# Substitutions in a minibinder against the minor tail protein

The target was the minor tail protein: MAGAADAFKIAAVEAIGALGGLISLHSGDPGTTGANEISGGSYSRLTTTWGSGAIVSGGPNNGKARIVGSTLQFNVPGGTSISYYSVRASNGTFLYARPLTPGVTLNADGVVDVTPEHVYDLETS

The starting binder was: SLKEVEEIVEDILNNPYTKEEVKEIADETAKKYGSSEKAFMAKFLIERAWARRNVEDGESITVEINFGGITAPFTYTKEDFEGEDQ

Predicted structure:
Amino acid sequence: MAGAADAFKIAAVEAIGALGGLISLHSGDPGTTGANEISGGSYSRLTTTWGSGAIVSGGPNNGKARIVGSTLQFNVPGGTSISYYSVRASNGTFLYARPLTPGVTLNADGVVDVTPEHVYDLETS
Amino acid sequence: SLKEVEEIVEDILNNPYTKEEVKEIADETAKKYGSSEKAFMAKFLIERAWARRNVEDGESITVEINFGGITAPFTYTKEDFEGEDQ
Repeated sequence: MAGAADAFKIAAVEAIGALGGLISLHSGDPGTTGANEISGGSYSRLTTTWGSGAIVSGGPNNGKARIVGSTLQFNVPGGTSISYYSVRASNGTFLYARPLTPGVTLNADGVVDVTPEHVYDLETS
Repeated sequence: SLKEVEEIVEDILNNPYTKEEVKEIADETAKKYGSSEKAFMAKFLIERAWARRNVEDGESITVEINFGGITAPFTYTKEDFEGEDQ
């Protein structure tokens, strides 16, 4: 019973991962176009490698499918706040955005670690 | 909602919709999620249901999903659905 529903949910998150893995960082809500991308210093977009989808055990997402990308280490200039990341197709086309929780504010140049993820979570109406 | 997509999937699995009809159903359902990745998930699951119903042994079906200005192809064989007949 759970296995059939699980395979269905896993297929969905793996399909989302297959759309792209190029990650950008943003100082505000990227909207539907990728607005508010940070710039400067040695910042550049980085590509994550998505793992296999799996069912979450425990916590608020218990029983939902989740896919996790490899952790990325972004060079970020000082004086920068980061509150979102975006996932893009390999050609740079914006696909969707995710909030960073918690967000990060840097006083000096530094490295920000981002582990992208997606959870199968179609809202109930 | 999740239940609505699952109900649509069940309907497609049990009825002889054409590929074009299923694309219309997918597009209509996805509108409820705007231009988010949830819209993509709805299209993916709905069109995948059509492929599951229609793919034959030794053959493959490719479905193309348009999202965010890209077209994402997904190719299915009968083996891809083994384990979902529970």

All structures and binding outcomes here were computed, and none was measured in an assay.

## Candidate 1: I70F

The predicted interaction with the target suffered in the binder's I70F variant. On strand 2, isoleucine had rested against target A89, T93 and L95. Phenylalanine kept L95 but traded the others for target L19, which binder F67 stopped touching. The ring probably fitted this patch less well than the branched chain.

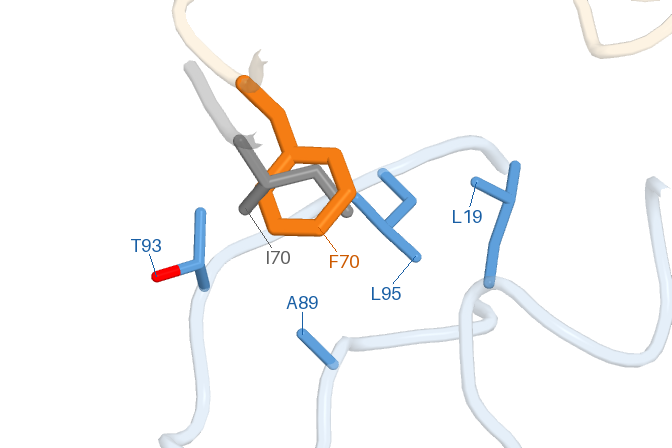
I70F, with the old side chain gray, the new one orange, and target L19, A89, T93 and L95 blue. Throughout, dashed lines are the polar contacts of just the one model drawn; only those that persist from model to model count as bonds in the text.

## Candidate 2: L45E

Per the model, L45E probably lowered affinity. This helix 3 leucine had met target F8, A12 and Y120. Glutamate lost A12 and put a charge beside the aromatic rings, where shedding its water would likely be costly.

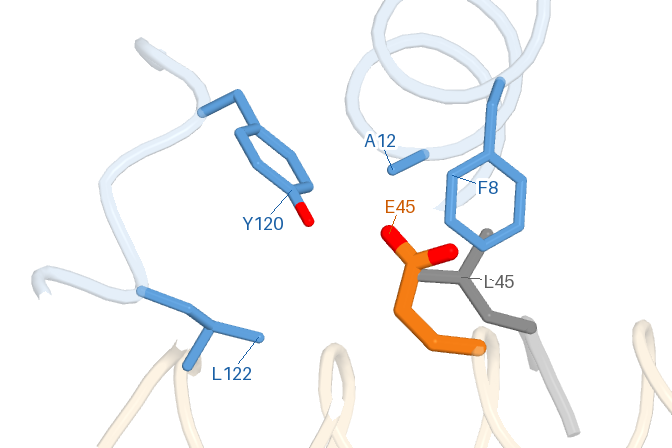
L45E beside target F8, A12, Y120 and L122.

## Candidate 3: F44M

F44M gave a worse predicted binder. The helix 3 phenylalanine had covered target A11, A12 and A15, and methionine let go of A11. Alanines make a shallow, nonpolar surface, which a broad ring presumably covered better than a thin, flexible chain.

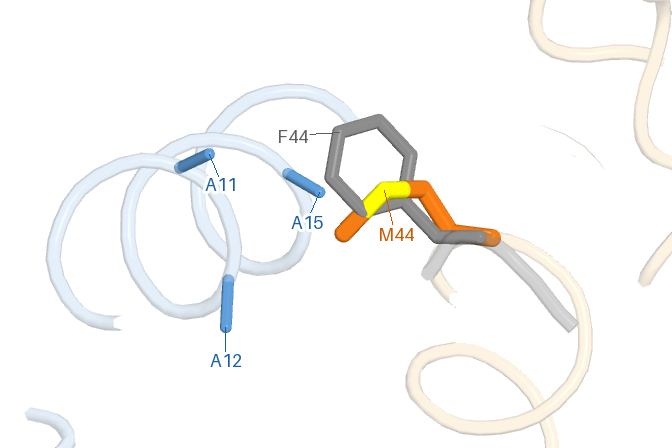
F44M against target A11, A12 and A15.

## Candidate 4: L2M

With L2M, the binder was predicted to grip better, and it replaced the starting sequence as the best design so far. Methionine on helix 1 touched target Y120 and L122, just as leucine had. Elsewhere, binder Y33 gained contact with target L122 and T124 and a hydrogen bond to the L122 backbone, while binder E37 lost target H118. The benefit may therefore have been indirect.

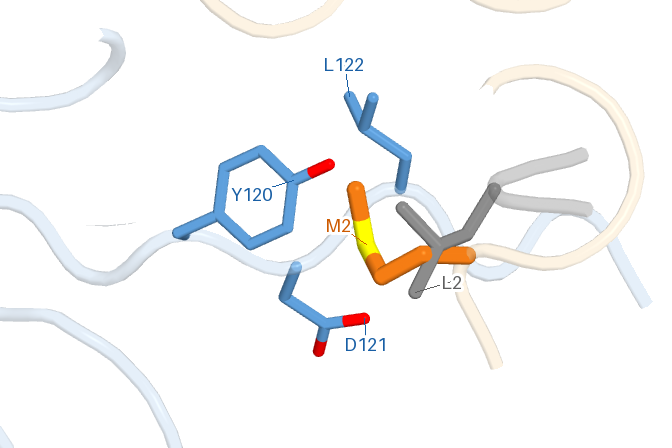
L2M near target Y120, D121 and L122.

## Candidate 5: M2V/V9W/K38N/A42W

The modelled interaction suffered under M2V/V9W/K38N/A42W. Binder V2 exchanged target Y120 and L122 for E123, and the shorter N38 on helix 3 lost lysine's hydrogen bond to the target D121 backbone. Binder W9 and W42 lay against target F8 and L122 respectively, but binder Y33 came off L122. No single substitution could be blamed.

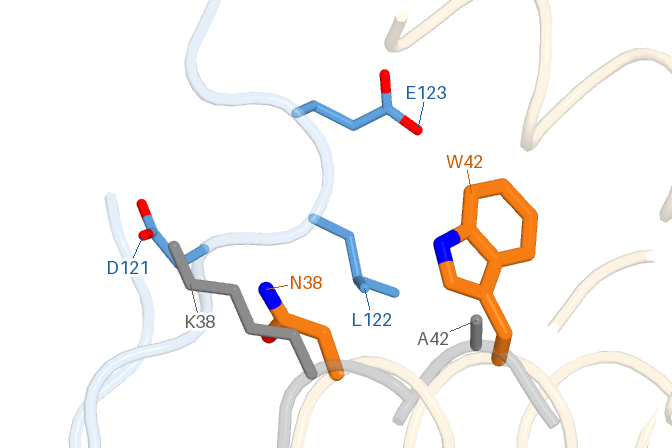
K38N/A42W alongside target D121, L122 and E123.

## Candidate 6: E84D

According to the model, E84D probably raised affinity, and it was carried forward with L2M. Glutamate on helix 4 had leaned on target A7, whereas the shorter aspartate only grazed target A5, A7 and F8. The charge was unchanged, and these contacts did not explain the gain.

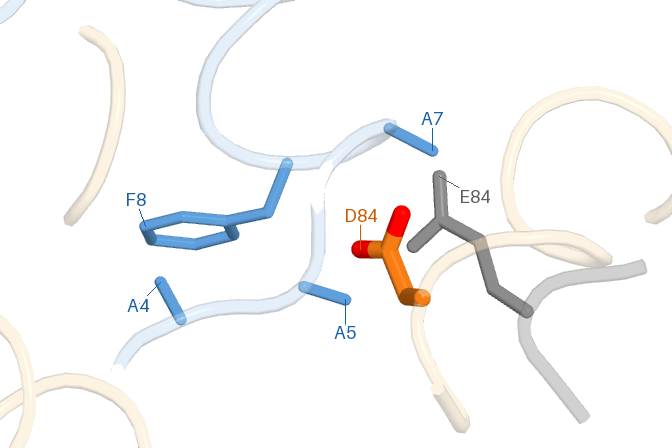
E84D near target A4, A5, A7 and F8.

## Candidate 7: E6R/Y33Q/E37L/F74M

E6R/Y33Q/E37L/F74M made a far worse binder in the prediction, and the pose shifted. Binder L37 kept target I16 and Y96 but could not form glutamate's salt bridge to target R98. Binder Q33 lost tyrosine's hold on target L122 and T124, and M74 only brushed target A15. Binder R6 swapped a hydrogen bond to target Y120 for a salt bridge to target E123, apparently too little compensation.

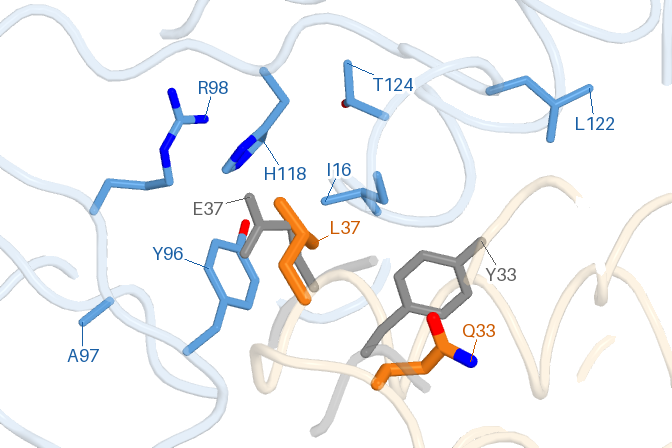
E37L/Y33Q among target I16, Y96, R98, H118, L122 and T124.

## Candidate 8: M2L/S36F/E59G/N66S

With M2L/S36F/E59G/N66S, the computed grip was far weaker. Binder F36 reached from its loop to target L19, L95 and Y96, but binder F67 lost L19 and I70 lost target A89, suggesting crowding. M2L undid an earlier gain, and binder E6 lost its bond to target Y120. Binder positions 59 and 66 had no lasting target contact before or after.

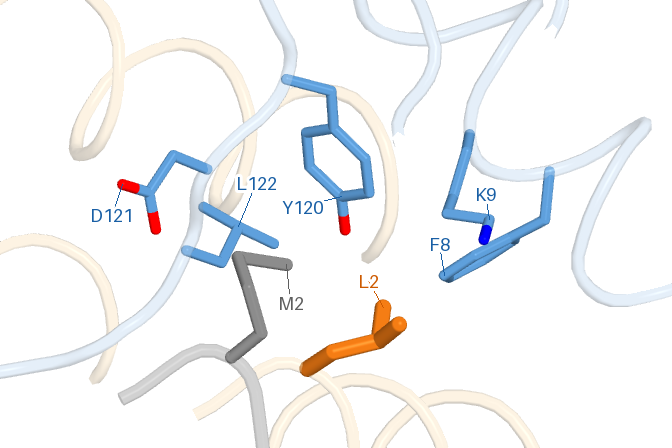
M2L beside target F8, Y120, D121 and L122.

## Candidate 9: K3R/E28K/S35Q/A72L

The predicted interaction benefited from K3R/E28K/S35Q/A72L, and all four joined the best design so far. The longer Q35, in a binder loop, settled against target T32 and hydrogen-bonded to the target L95 backbone. On strand 2, L72 covered target A18 and L19, where alanine had hardly reached L19. Binder R3 and K28 made no consistent target contact, so Q35 and L72 were the likelier contributors, though neither was introduced alone.

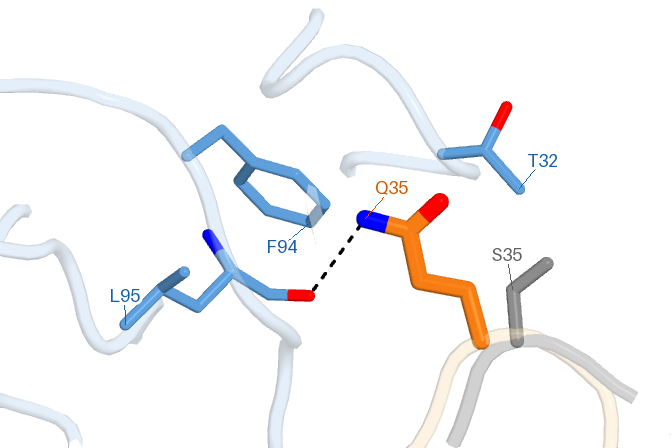
S35Q with target T32, F94 and L95.

## Candidate 10: Q35F

Per the model, Q35F probably cut affinity sharply. No reliable bound arrangement emerged, so the new contacts could not be read. A phenyl ring cannot reproduce glutamine's hydrogen bond to the target L95 backbone, which may have been part of the cost.

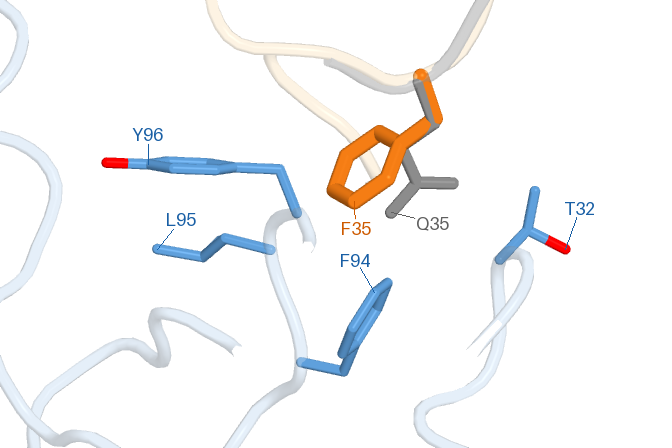
Q35F laid onto the earlier design's pose, near target T32, F94, L95 and Y96.

## Candidate 11: F67V

F67V yielded a much poorer predicted binder. From strand 1, phenylalanine had spanned target L19 and L95, which valine scarcely reached. Binder I70 also lost L19, so the smaller side chain probably left this hydrophobic cluster underfilled.

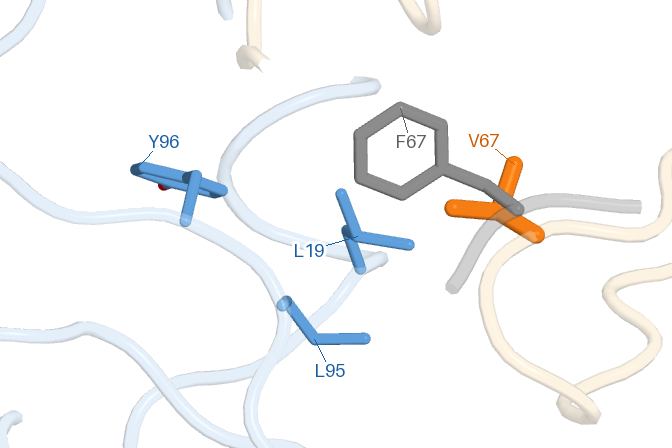
F67V facing target L19, L95 and Y96.

## Candidate 12: I70V

With I70V, the binder was expected to hold the target far less well. Valine is only one carbon smaller, yet it lost target A89, T93 and L95 and kept just L19. Taken with I70F, this suggested that both reach and shape mattered here.

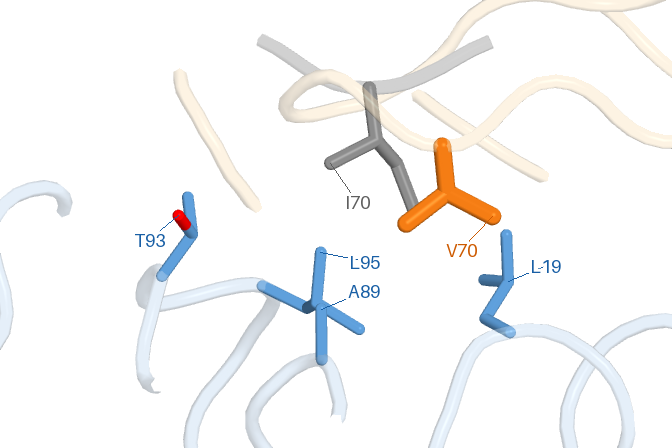
I70V beside target L19, A89, T93 and L95.

## Candidate 13: Q35L/K38Y/I70Y/G83F

The computed interaction suffered badly with Q35L/K38Y/I70Y/G83F. Binder L35 and Y38 lost the hydrogen bonds to the target backbone at L95 and E123 respectively. Binder Y70 retained only target A89, and F83 merely skimmed target A7. Lost polar anchors and poorer packing could both have contributed.

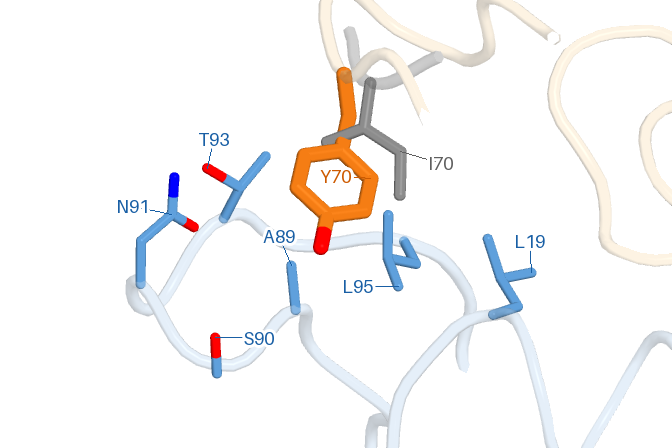
I70Y among target L19, A89, T93 and L95.

## Candidate 14: E37A/K38H/F40V/D84L

The model indicated that E37A/K38H/F40V/D84L probably lowered affinity greatly, and it gave no trustworthy pose. Previously, binder E37 had paired with target R98, K38 had bonded to the target E123 backbone, and F40 had covered target A15, I16 and L19. Changing them together plausibly stripped helix 3 of much of its hold, but the individual effects remained unresolved.

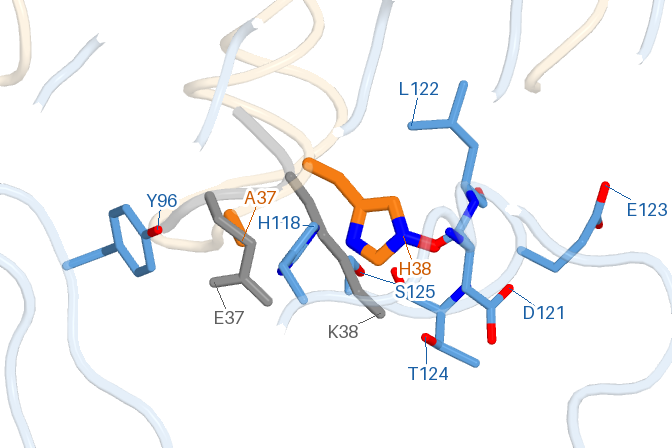
K38H/E37A near target Y96, H118, D121, L122 and E123.

## Candidate 15: Q35S/K38D/L72K/F74Y

Q35S/K38D/L72K/F74Y produced a far weaker binder in the model. Binder S35 fell out of contact, and D38 lost the bond to target E123 while bringing negative charge toward an acidic loop. Binder K72 bonded to the target A18 backbone but placed a charged residue by nonpolar target L19, and Y74 made only glancing contact. Any of these might have mattered.

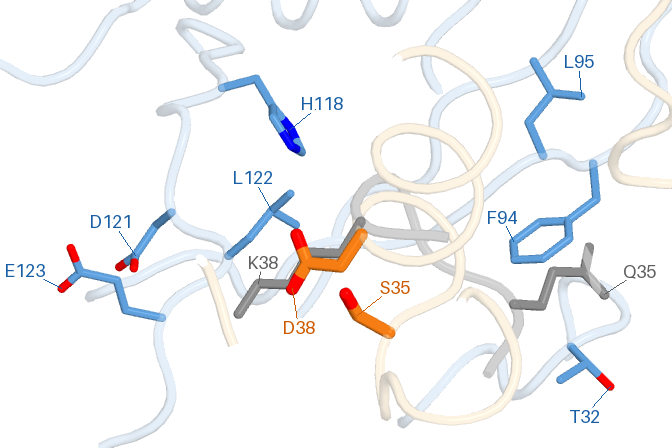
K38D/Q35S with target T32, L95, D121, L122 and E123.

## Candidate 16: M2A/R48W/F67M/I70L

With M2A/R48W/F67M/I70L, the predicted grip was much worse. Binder A2 gave up target Y120, D121 and L122, while binder M67 and L70 kept only target L95, the former faintly. Binder W48 lay more fully against target F8, which apparently could not offset the losses.

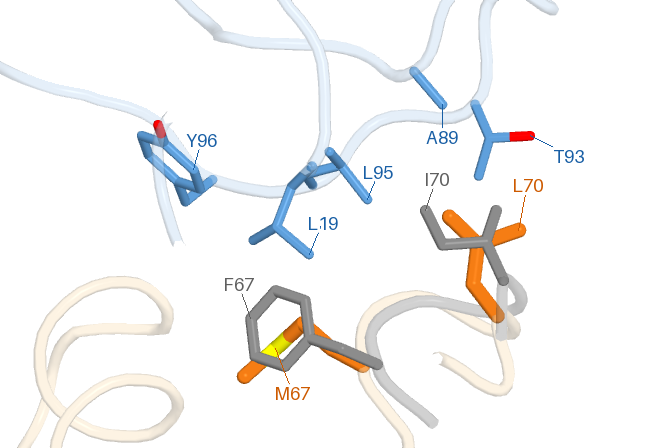
I70L/F67M against target L19, A89, T93 and L95.

## Candidate 17: E7A

The modelled interaction was essentially unaffected by E7A, which was not kept. Neither side chain at this helix 1 position engaged the target steadily. Binder V5 and Y33 lost their contacts with target L122 without evident cost, a caution against crediting too much to the Y33 hydrogen bond.

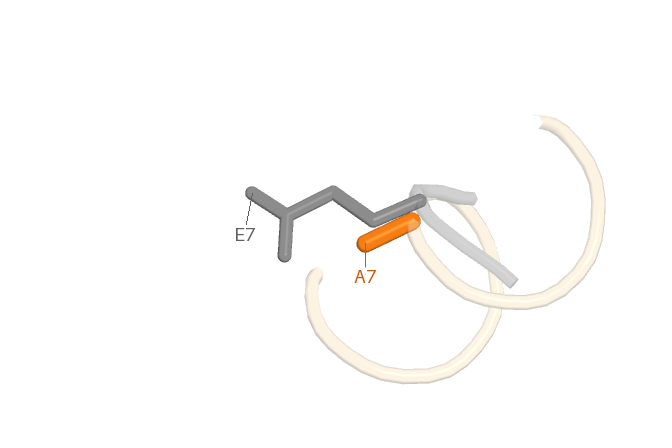
E7A, with no target residue close enough to draw.

## Candidate 18: F40S

Per the model, F40S probably reduced affinity severely. The helix 3 ring had sat across target A15, I16 and L19, whereas serine only grazed the latter two. Binder E37 also lost target I16 and H118. A small polar side chain likely left this hydrophobic patch poorly covered.

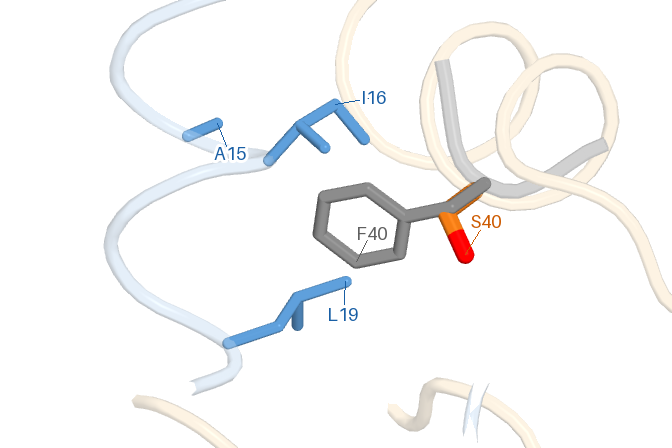
F40S over target A15, I16 and L19.

## The final design and what the target wants

The best design overall was candidate 9, carrying L2M/K3R/E28K/S35Q/A72L/E84D. It was predicted to bind far better than the start, with a confidently modelled interface.

Its sequence was: SMREVEEIVEDILNNPYTKEEVKEIADKTAKKYGQSEKAFMAKFLIERAWARRNVEDGESITVEINFGGITLPFTYTKEDFEGDDQ

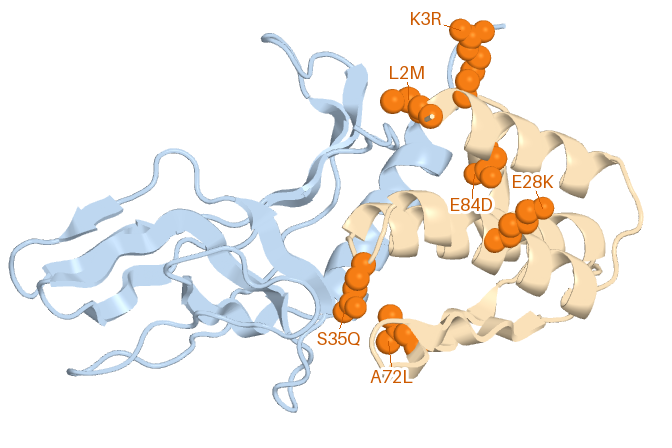
The final complex, with the target pale blue, the binder pale orange, and side chains that differ from the start as orange spheres.

The predictions favored large nonpolar side chains on binder helix 3, namely F40, M41, F44 and L45, over the target's helical face from F8 to L19. Beside them, the patch around target L19 and L95 preferred phenylalanine at binder position 67 and isoleucine at 70, with L72 and F74 extending the cover to target A18 and A15.

Around this core, the favored design had polar groups with enough reach: Q35 to the target L95 backbone, E37 to target R98, and K38 to the target E123 backbone. Evidence for the last two came only from combined substitutions. The predictions also preferred methionine at binder position 2 and aspartate at 84, for less clear reasons.

They argued against shrinking the core aromatics, putting an acid at binder position 45, replacing Q35 with a hydrophobic residue, or making I70 either larger or smaller.